# Nanobody mutations at the surface of a UPF0102 protein

The target was UPF0102 protein EV700_3316 from Pseudomonadota: MESPTPLHLAAGQAAEDAACDFLAREGYHPLYRNFRSRRGEIDIIAIRGDLLVFVEVRYRASDSFGGALASVSRSKQQKIIATARYFLHHRPRFSDRAVRFDVIAITGNPGHWQFQWIPAAFLAE

The starting nanobody, numbered sequentially rather than by an antibody scheme, was: QLQLVESGGGLVQAGGSMRLSCAASRNIIYYHVGWHRQAPGKQRELVAKIFFSLILYADSVKGRFTISRDNTKNTVYLQMNSLKVEDTAVYYCAAWDPDTEETYWGQGTQVTVSS

Predicted structure:
Amino acid sequence: MESPTPLHLAAGQAAEDAACDFLAREGYHPLYRNFRSRRGEIDIIAIRGDLLVFVEVRYRASDSFGGALASVSRSKQQKIIATARYFLHHRPRFSDRAVRFDVIAITGNPGHWQFQWIPAAFLAE
Amino acid sequence: QLQLVESGGGLVQAGGSMRLSCAASRNIIYYHVGWHRQAPGKQRELVAKIFFSLILYADSVKGRFTISRDNTKNTVYLQMNSLKVEDTAVYYCAAWDPDTEETYWGQGTQVTVSS
């Protein structure tokens, strides 16, 4: 049995920061990071005008599985959707906003990030 | 209720450096935290803000001031280098709650830059 090293955790955290910075450069305003509920977790919640976006960040040091990294299983999608519904139910100030579920897939290392951003990667319906 | 306590202010010569600290009474990782300042007879103005890796500086302090945080200590810092007399002010820590849109303020710490 082997535990993850601190370097693997640090790289994943750096990738989430990079995704957050990427969204900010694209005109989104990140409001929440690492939002958790008993139903699941959401890496970034951001707004842009009337749009509220729930973002899943996927990271791998190597891009050998490019498009596959951006894929999110139906089980994971349902957890994200359930968590987003929990978020909205408890925060009425957001209830009138359009919602979108995005994926940002990141490969590489600090200073050498490669991004694949998939807006509307899946639907709640 | 969230409480913020600033420290580290005092008297410093122009060109010098000073580090301010803002200790929060509880975890503030999910707040948007920043520093504001108010010189005598002037309006309070934003100096720097931090939210995770996202950092914003007022133009007047870019390149001289650095905001940072230590989430294990619930503390946000402002490193102030190349200080100018114009930086003389009371410096306030602020934390903005995205849920309620309320801002919590500390009581401030005086920074005085002498020529």

All structures and outcomes here were computed predictions, and nothing was measured in a laboratory.

## Round 1: F52Q, P98L, D99V

Together, F52Q, P98L and D99V were predicted to be harmful. The binder's Phe52 had rested on target Arg33, and Pro98 on target Tyr32. Asp99 had hydrogen-bonded to that tyrosine and formed a salt bridge with target Arg91, which valine's side chain cannot do. The variant could not be placed reliably, and the starting design remained the current lead.

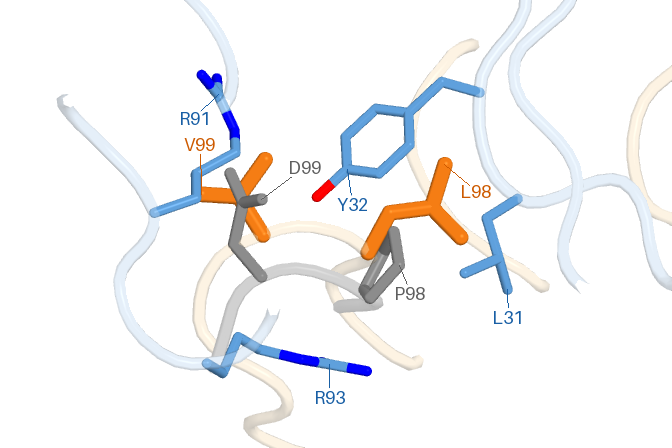
P98L and D99V overlaid on the earlier pose, with old side chains gray, new ones orange, and target Tyr32, Arg91 and Arg93 blue. The close-ups each come from a single predicted structure, whose polar contacts are dashed; the description keeps to bonds found in a majority of the models.

## Round 2: F51Y, F52L, P98A

A variant carrying F51Y, F52L and P98A was predicted to bind worse. In CDR2, Phe51 had lain along the target strand from Pro30 to Arg33, with Phe52 also against Arg33. Adding a hydroxyl, removing an aromatic ring or loosening CDR3 could each have hurt, but no dependable pose emerged to distinguish them.

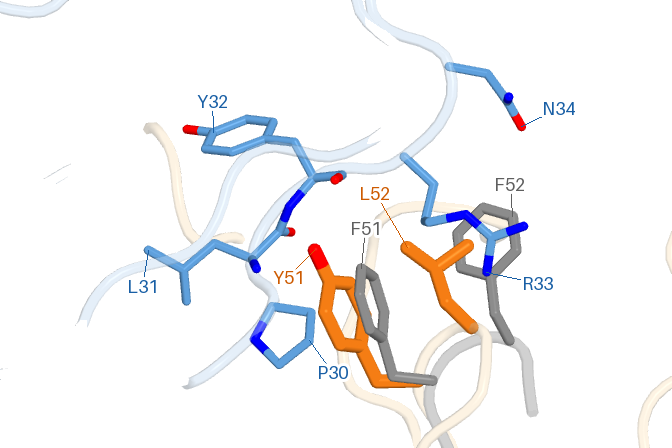
F51Y and F52L overlaid on the earlier pose, beside target Pro30 through Asn34.

## Round 3: F52K, E101L

Pairing F52K with E101L was also predicted to be harmful. Lysine put a positive charge where Phe52 had met target Arg33, while leucine could not keep Glu101's salt bridge to target Arg93. Charge repulsion was a plausible cause, although the variant's placement was uncertain.

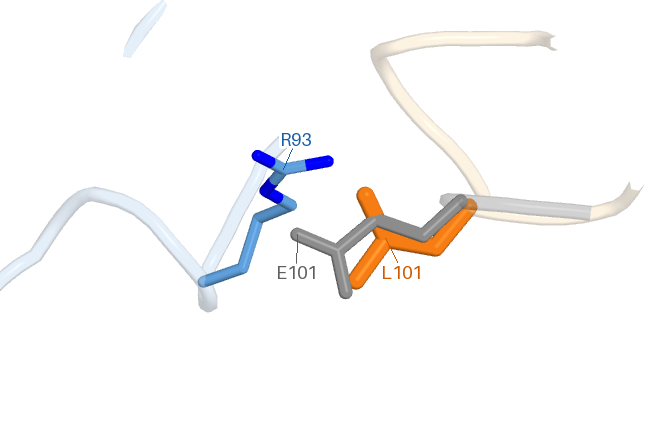
E101L overlaid on the earlier pose, beside target Arg93.

## Round 4: F51L

F51L was predicted to be helpful and gave a new current lead. Whereas phenylalanine had spanned target Pro30 to Arg33, the smaller leucine touched only Arg33. The binder's Tyr30 moved from Arg33 to target Tyr32 and Phe35 and hydrogen-bonded to the backbone of target Arg36, while Ser53 lost contacts with target Asp17 and Asp21. The benefit may have come from this wider rearrangement.

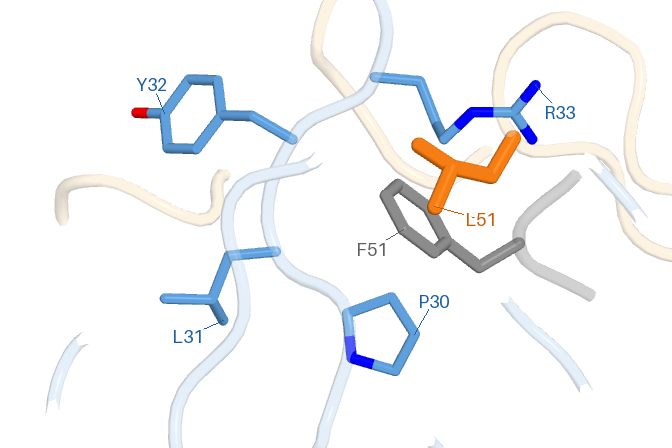
F51L beside target Pro30, Leu31, Tyr32 and Arg33.

## Round 5: E101D

With E101D, the nanobody was predicted to bind better, and the mutation was kept. The shorter acid still touched target Arg93 but lost the salt bridge, suggesting that this charge pair was dispensable. Elsewhere, binder His32 settled against target Leu31, Ser53 gained a hydrogen bond to target Arg33, and Asp99 switched a backbone hydrogen bond from target Arg93 to Tyr32.

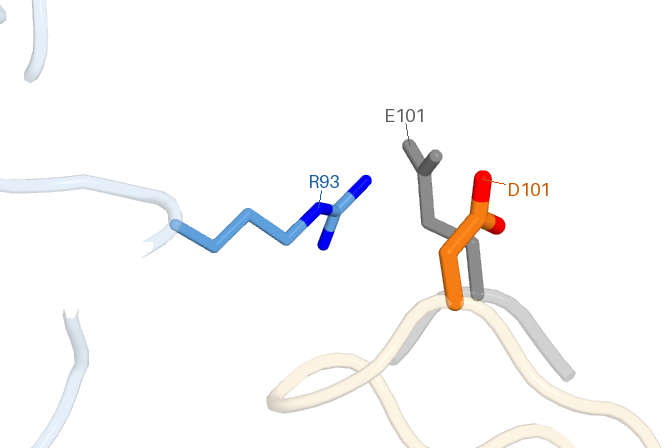
E101D beside target Arg93.

## Round 6: P98A

P98A alone was predicted to be very harmful. In CDR3, Pro98 had nestled against target Tyr32 and made a backbone hydrogen bond to target Arg93. Proline restricts backbone motion, so alanine may have cost both contact surface and loop shape, though no trustworthy pose was available to confirm this.

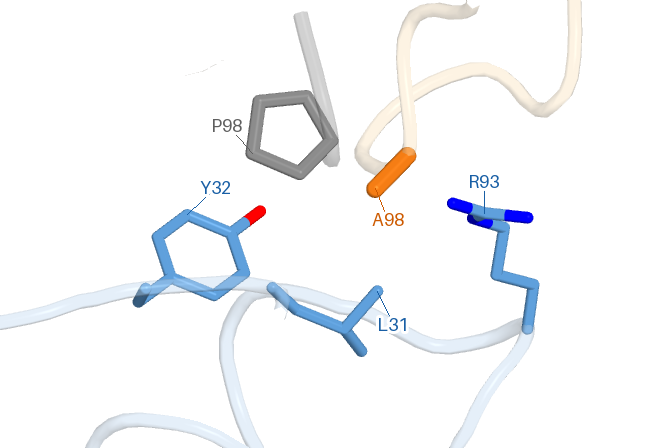
P98A near target Leu31, Tyr32 and Arg93.

## Round 7: H32F, S53D, P98I

The combination of H32F, S53D and P98I was predicted to bind far worse, and its new contacts were unresolved. Binder His32 had hydrogen-bonded to the backbone of target Leu31, which a phenyl ring cannot do. Ser53 had bonded to target Asp17 and Arg33, and an aspartate there risked repelling Asp17. Pro98 was also lost, so the blame could not be apportioned.

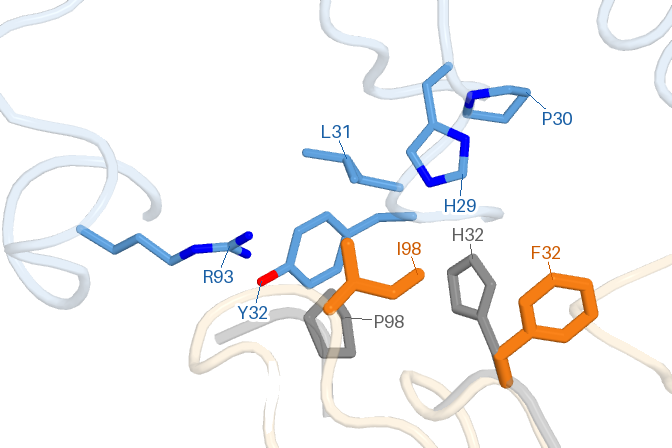
P98I and H32F overlaid on the earlier pose, near target Leu31, Tyr32 and Arg93.

## Round 8: Y30N, L54Y, D101S

Y30N, L54Y and D101S were jointly predicted to be helpful, and all entered the current lead. Leu54 had touched only Asp17 on the target helix, whereas Tyr54 also reached Cys20 and Asp21, hydrogen-bonding to the latter. Asn30 gave up Tyr30's contacts, and Ser101 merely grazed target Arg93. Broader coverage of the helix may have outweighed those losses, but no mutation was tested separately.

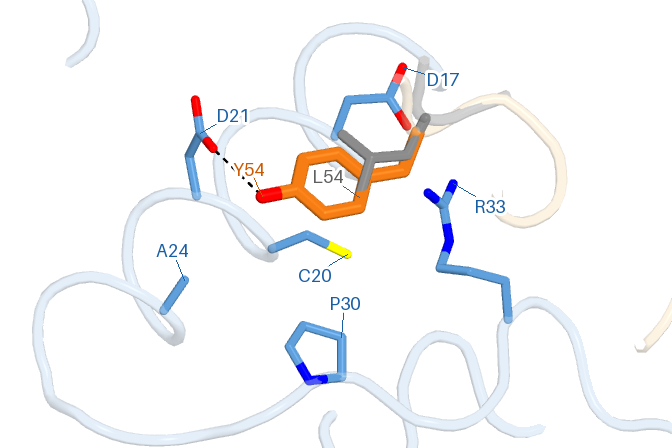
L54Y beside target Asp17, Cys20 and Asp21.

## Round 9: L51I, L56F

Introducing L51I and L56F gave a nanobody predicted to bind much worse. Leu51 had contacted target Pro30 and Arg33, while Leu56 had only brushed target Asp21. Isoleucine branches closer to the backbone and phenylalanine adds bulk, so either might have disturbed CDR2. The modelled complex was too uncertain to tell.

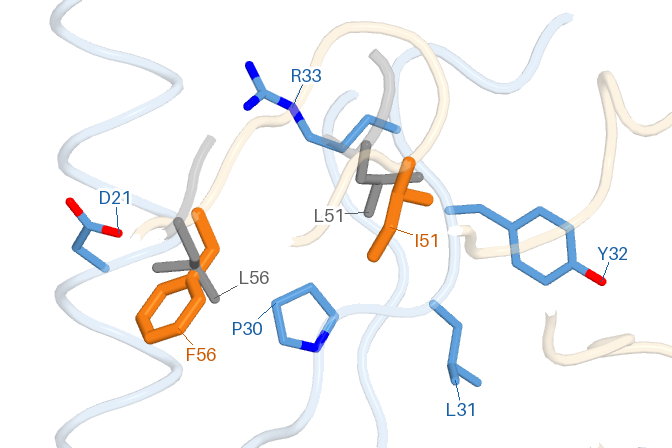
L51I and L56F near target Asp21, Pro30 and Arg33.

## Round 10: S53P, S101G

S53P with S101G was predicted to be strongly harmful, leaving no credible pose. Ser53 had hydrogen-bonded to target Asp17, and proline offers neither a hydroxyl nor a backbone amide hydrogen. Ser101 had little contact with target Arg93 to lose, although glycine could have made CDR3 more flexible.

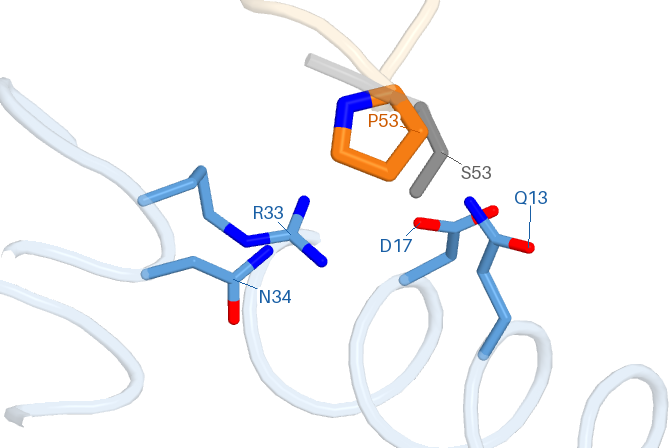
S53P near target Gln13, Asp17, Arg33 and Asn34.

## Round 11: L51F, Y54L

Restoring two starting residues through L51F and Y54L produced a design predicted to bind better, which became the current lead. Phe51 added target Leu31 and Tyr32 to the Pro30 and Arg33 contacts of leucine. Leu54 lay against target Cys20, Asp21 and Pro30, and Ser53 took over hydrogen bonding to Asp21 from the tyrosine. Since leucine had been preferred at position 51 in round 4, the better choice there apparently depended on the surrounding binder residues.

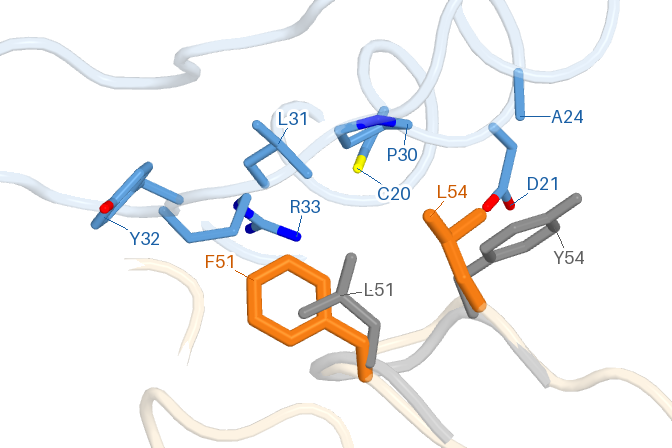
Y54L and L51F, with the old binder overlaid on the new pose, near target Cys20, Asp21 and Pro30 through Arg33.

## Round 12: F51Y

On its own, F51Y was predicted to be very harmful. Phe51 had fitted along target Pro30, Leu31, Tyr32 and Arg33, and tyrosine differs only by a hydroxyl. That group may have lacked room or a hydrogen-bonding partner, though the variant could not be positioned with confidence.

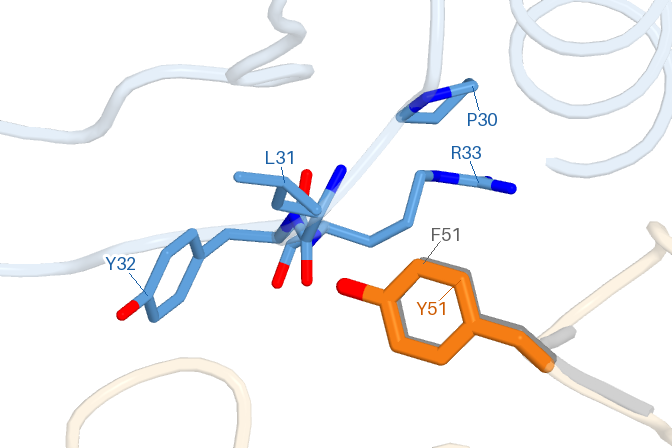
F51Y overlaid on the earlier pose, beside target Pro30 through Arg33.

## Round 13: L54Y, S101E

With L54Y and S101E, the binder was predicted to bind far worse and had no reliable placement. Leu54 had sat against target Cys20, Asp21 and Pro30, while Ser101 scarcely reached target Arg93. Both new residues had appeared in earlier leads, but Tyr54 had then accompanied Leu51. It may have been too bulky alongside Phe51, although S101E could also have contributed.

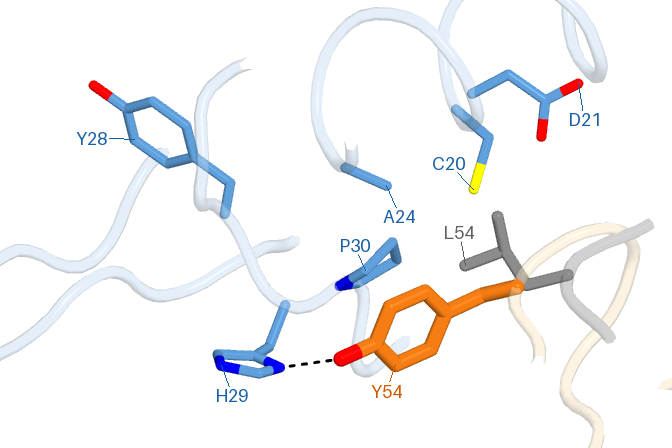
L54Y near target Cys20, Asp21, Ala24 and Pro30.

## Round 14: P98Y

The P98Y variant was predicted to bind much worse. Pro98 had leaned on target Tyr32 and made backbone hydrogen bonds to both Tyr32 and Arg93, whereas the tyrosine's contacts could not be established. With small and large replacements both faring badly, proline's shape and rigidity seemed to matter more than size.

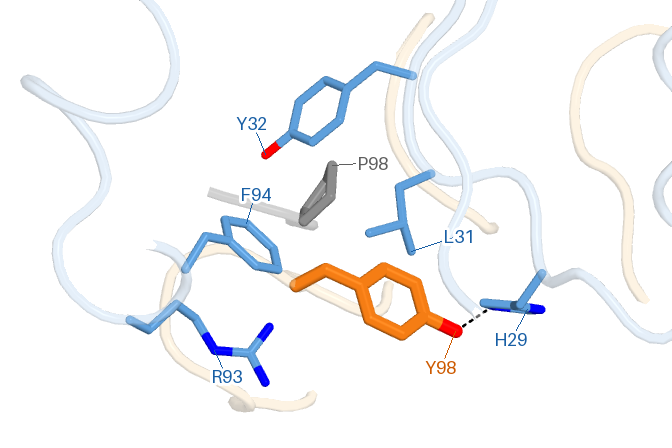
P98Y near target Leu31, Tyr32, Arg93 and Phe94.

## Round 15: F51S

F51S was predicted to be severely harmful, and no convincing complex was obtained. Small, polar serine probably could not replace Phe51's broad contact with target Pro30 through Arg33. Leucine, accepted earlier, had at least retained a substantial hydrophobic surface.

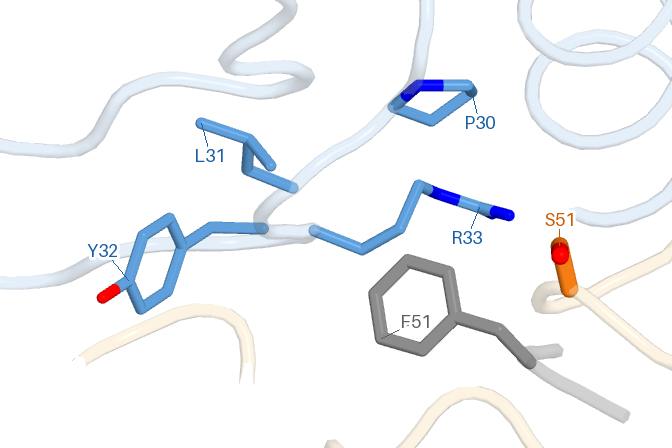
F51S beside target Pro30, Leu31, Tyr32 and Arg33.

## Round 16: L56D, W96G

Combining L56D and W96G was predicted to be highly harmful. Trp96 had covered target Leu31, a hydrophobic contact that glycine lost, while position 56 made no lasting contact before or after. Binder His32 also lost its hydrogen bond to the Leu31 backbone, and new contacts from Asn30 to target Tyr32 and Arg33 did not compensate. Removing tryptophan was the likelier cause, but it was not isolated.

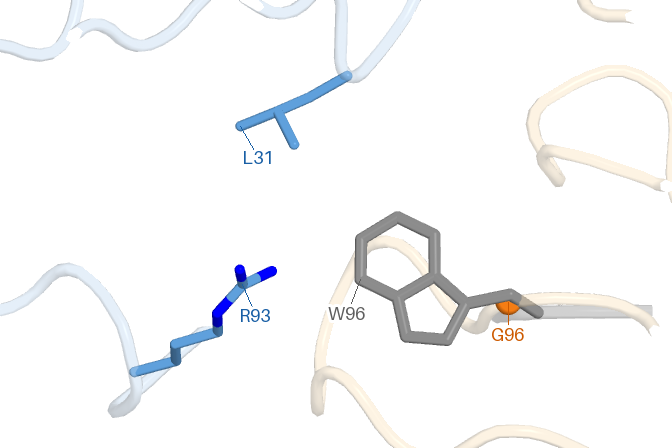
W96G near target Leu31 and Arg93.

## Round 17: L54V

After L54V, the nanobody was predicted to bind worse, so leucine stayed. Valine kept contact with target Cys20 and picked up Ala24, but lost Asp21 and Pro30. Although Ser53 gained a hydrogen bond to the backbone of target Asp17, valine appeared too short to bridge the target's helix and strand.

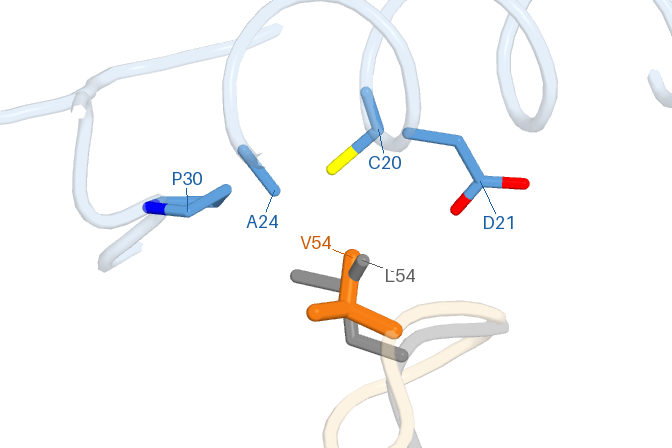
L54V beside target Cys20, Asp21, Ala24 and Pro30.

## The final design and what the target favors

The best design overall came from round 11: QLQLVESGGGLVQAGGSMRLSCAASRNIINYHVGWHRQAPGKQRELVAKIFFSLILYADSVKGRFTISRDNTKNTVYLQMNSLKVEDTAVYYCAAWDPDTSETYWGQGTQVTVSS

It differed from the start only by Y30N and E101S, yet was predicted to bind far better, with moderate confidence in the modelled interface. Neither new side chain made a firm target contact, so direct contacts did not readily explain the gain.

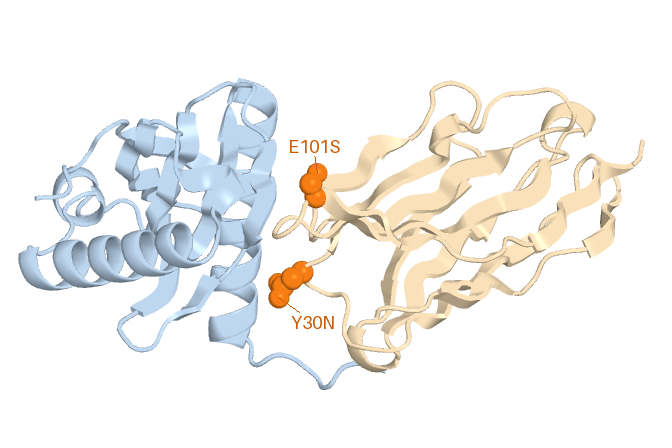
The whole final complex, with the target pale blue, the binder pale orange, and side chains differing from the start as orange spheres.

The predictions favored a binder that covered the target strand from Pro30 to Arg33 and reached the adjacent helix. In CDR2, the best arrangement was hydrophobic Phe51 along the strand, Phe52 against target Arg33, small polar Ser53 bonding to target Asp21, and Leu54 spanning helix and strand. Binder His32 supplied a hydrogen bond to the backbone of target Leu31, a residue also covered by bulky Trp96. Rigid Pro98 and acidic Asp99 held target Tyr32, with Asp99 also pairing with target Arg91. Support for His32, Phe52, Ser53, Trp96 and Asp99 was less direct, since they were only mutated in combinations.

Smaller, neutral polar residues sufficed at binder positions 30 and 101. The predictions disfavored replacing Pro98, placing tyrosine or serine at 51, shortening Leu54 to valine and, less certainly, combining Tyr54 with Phe51.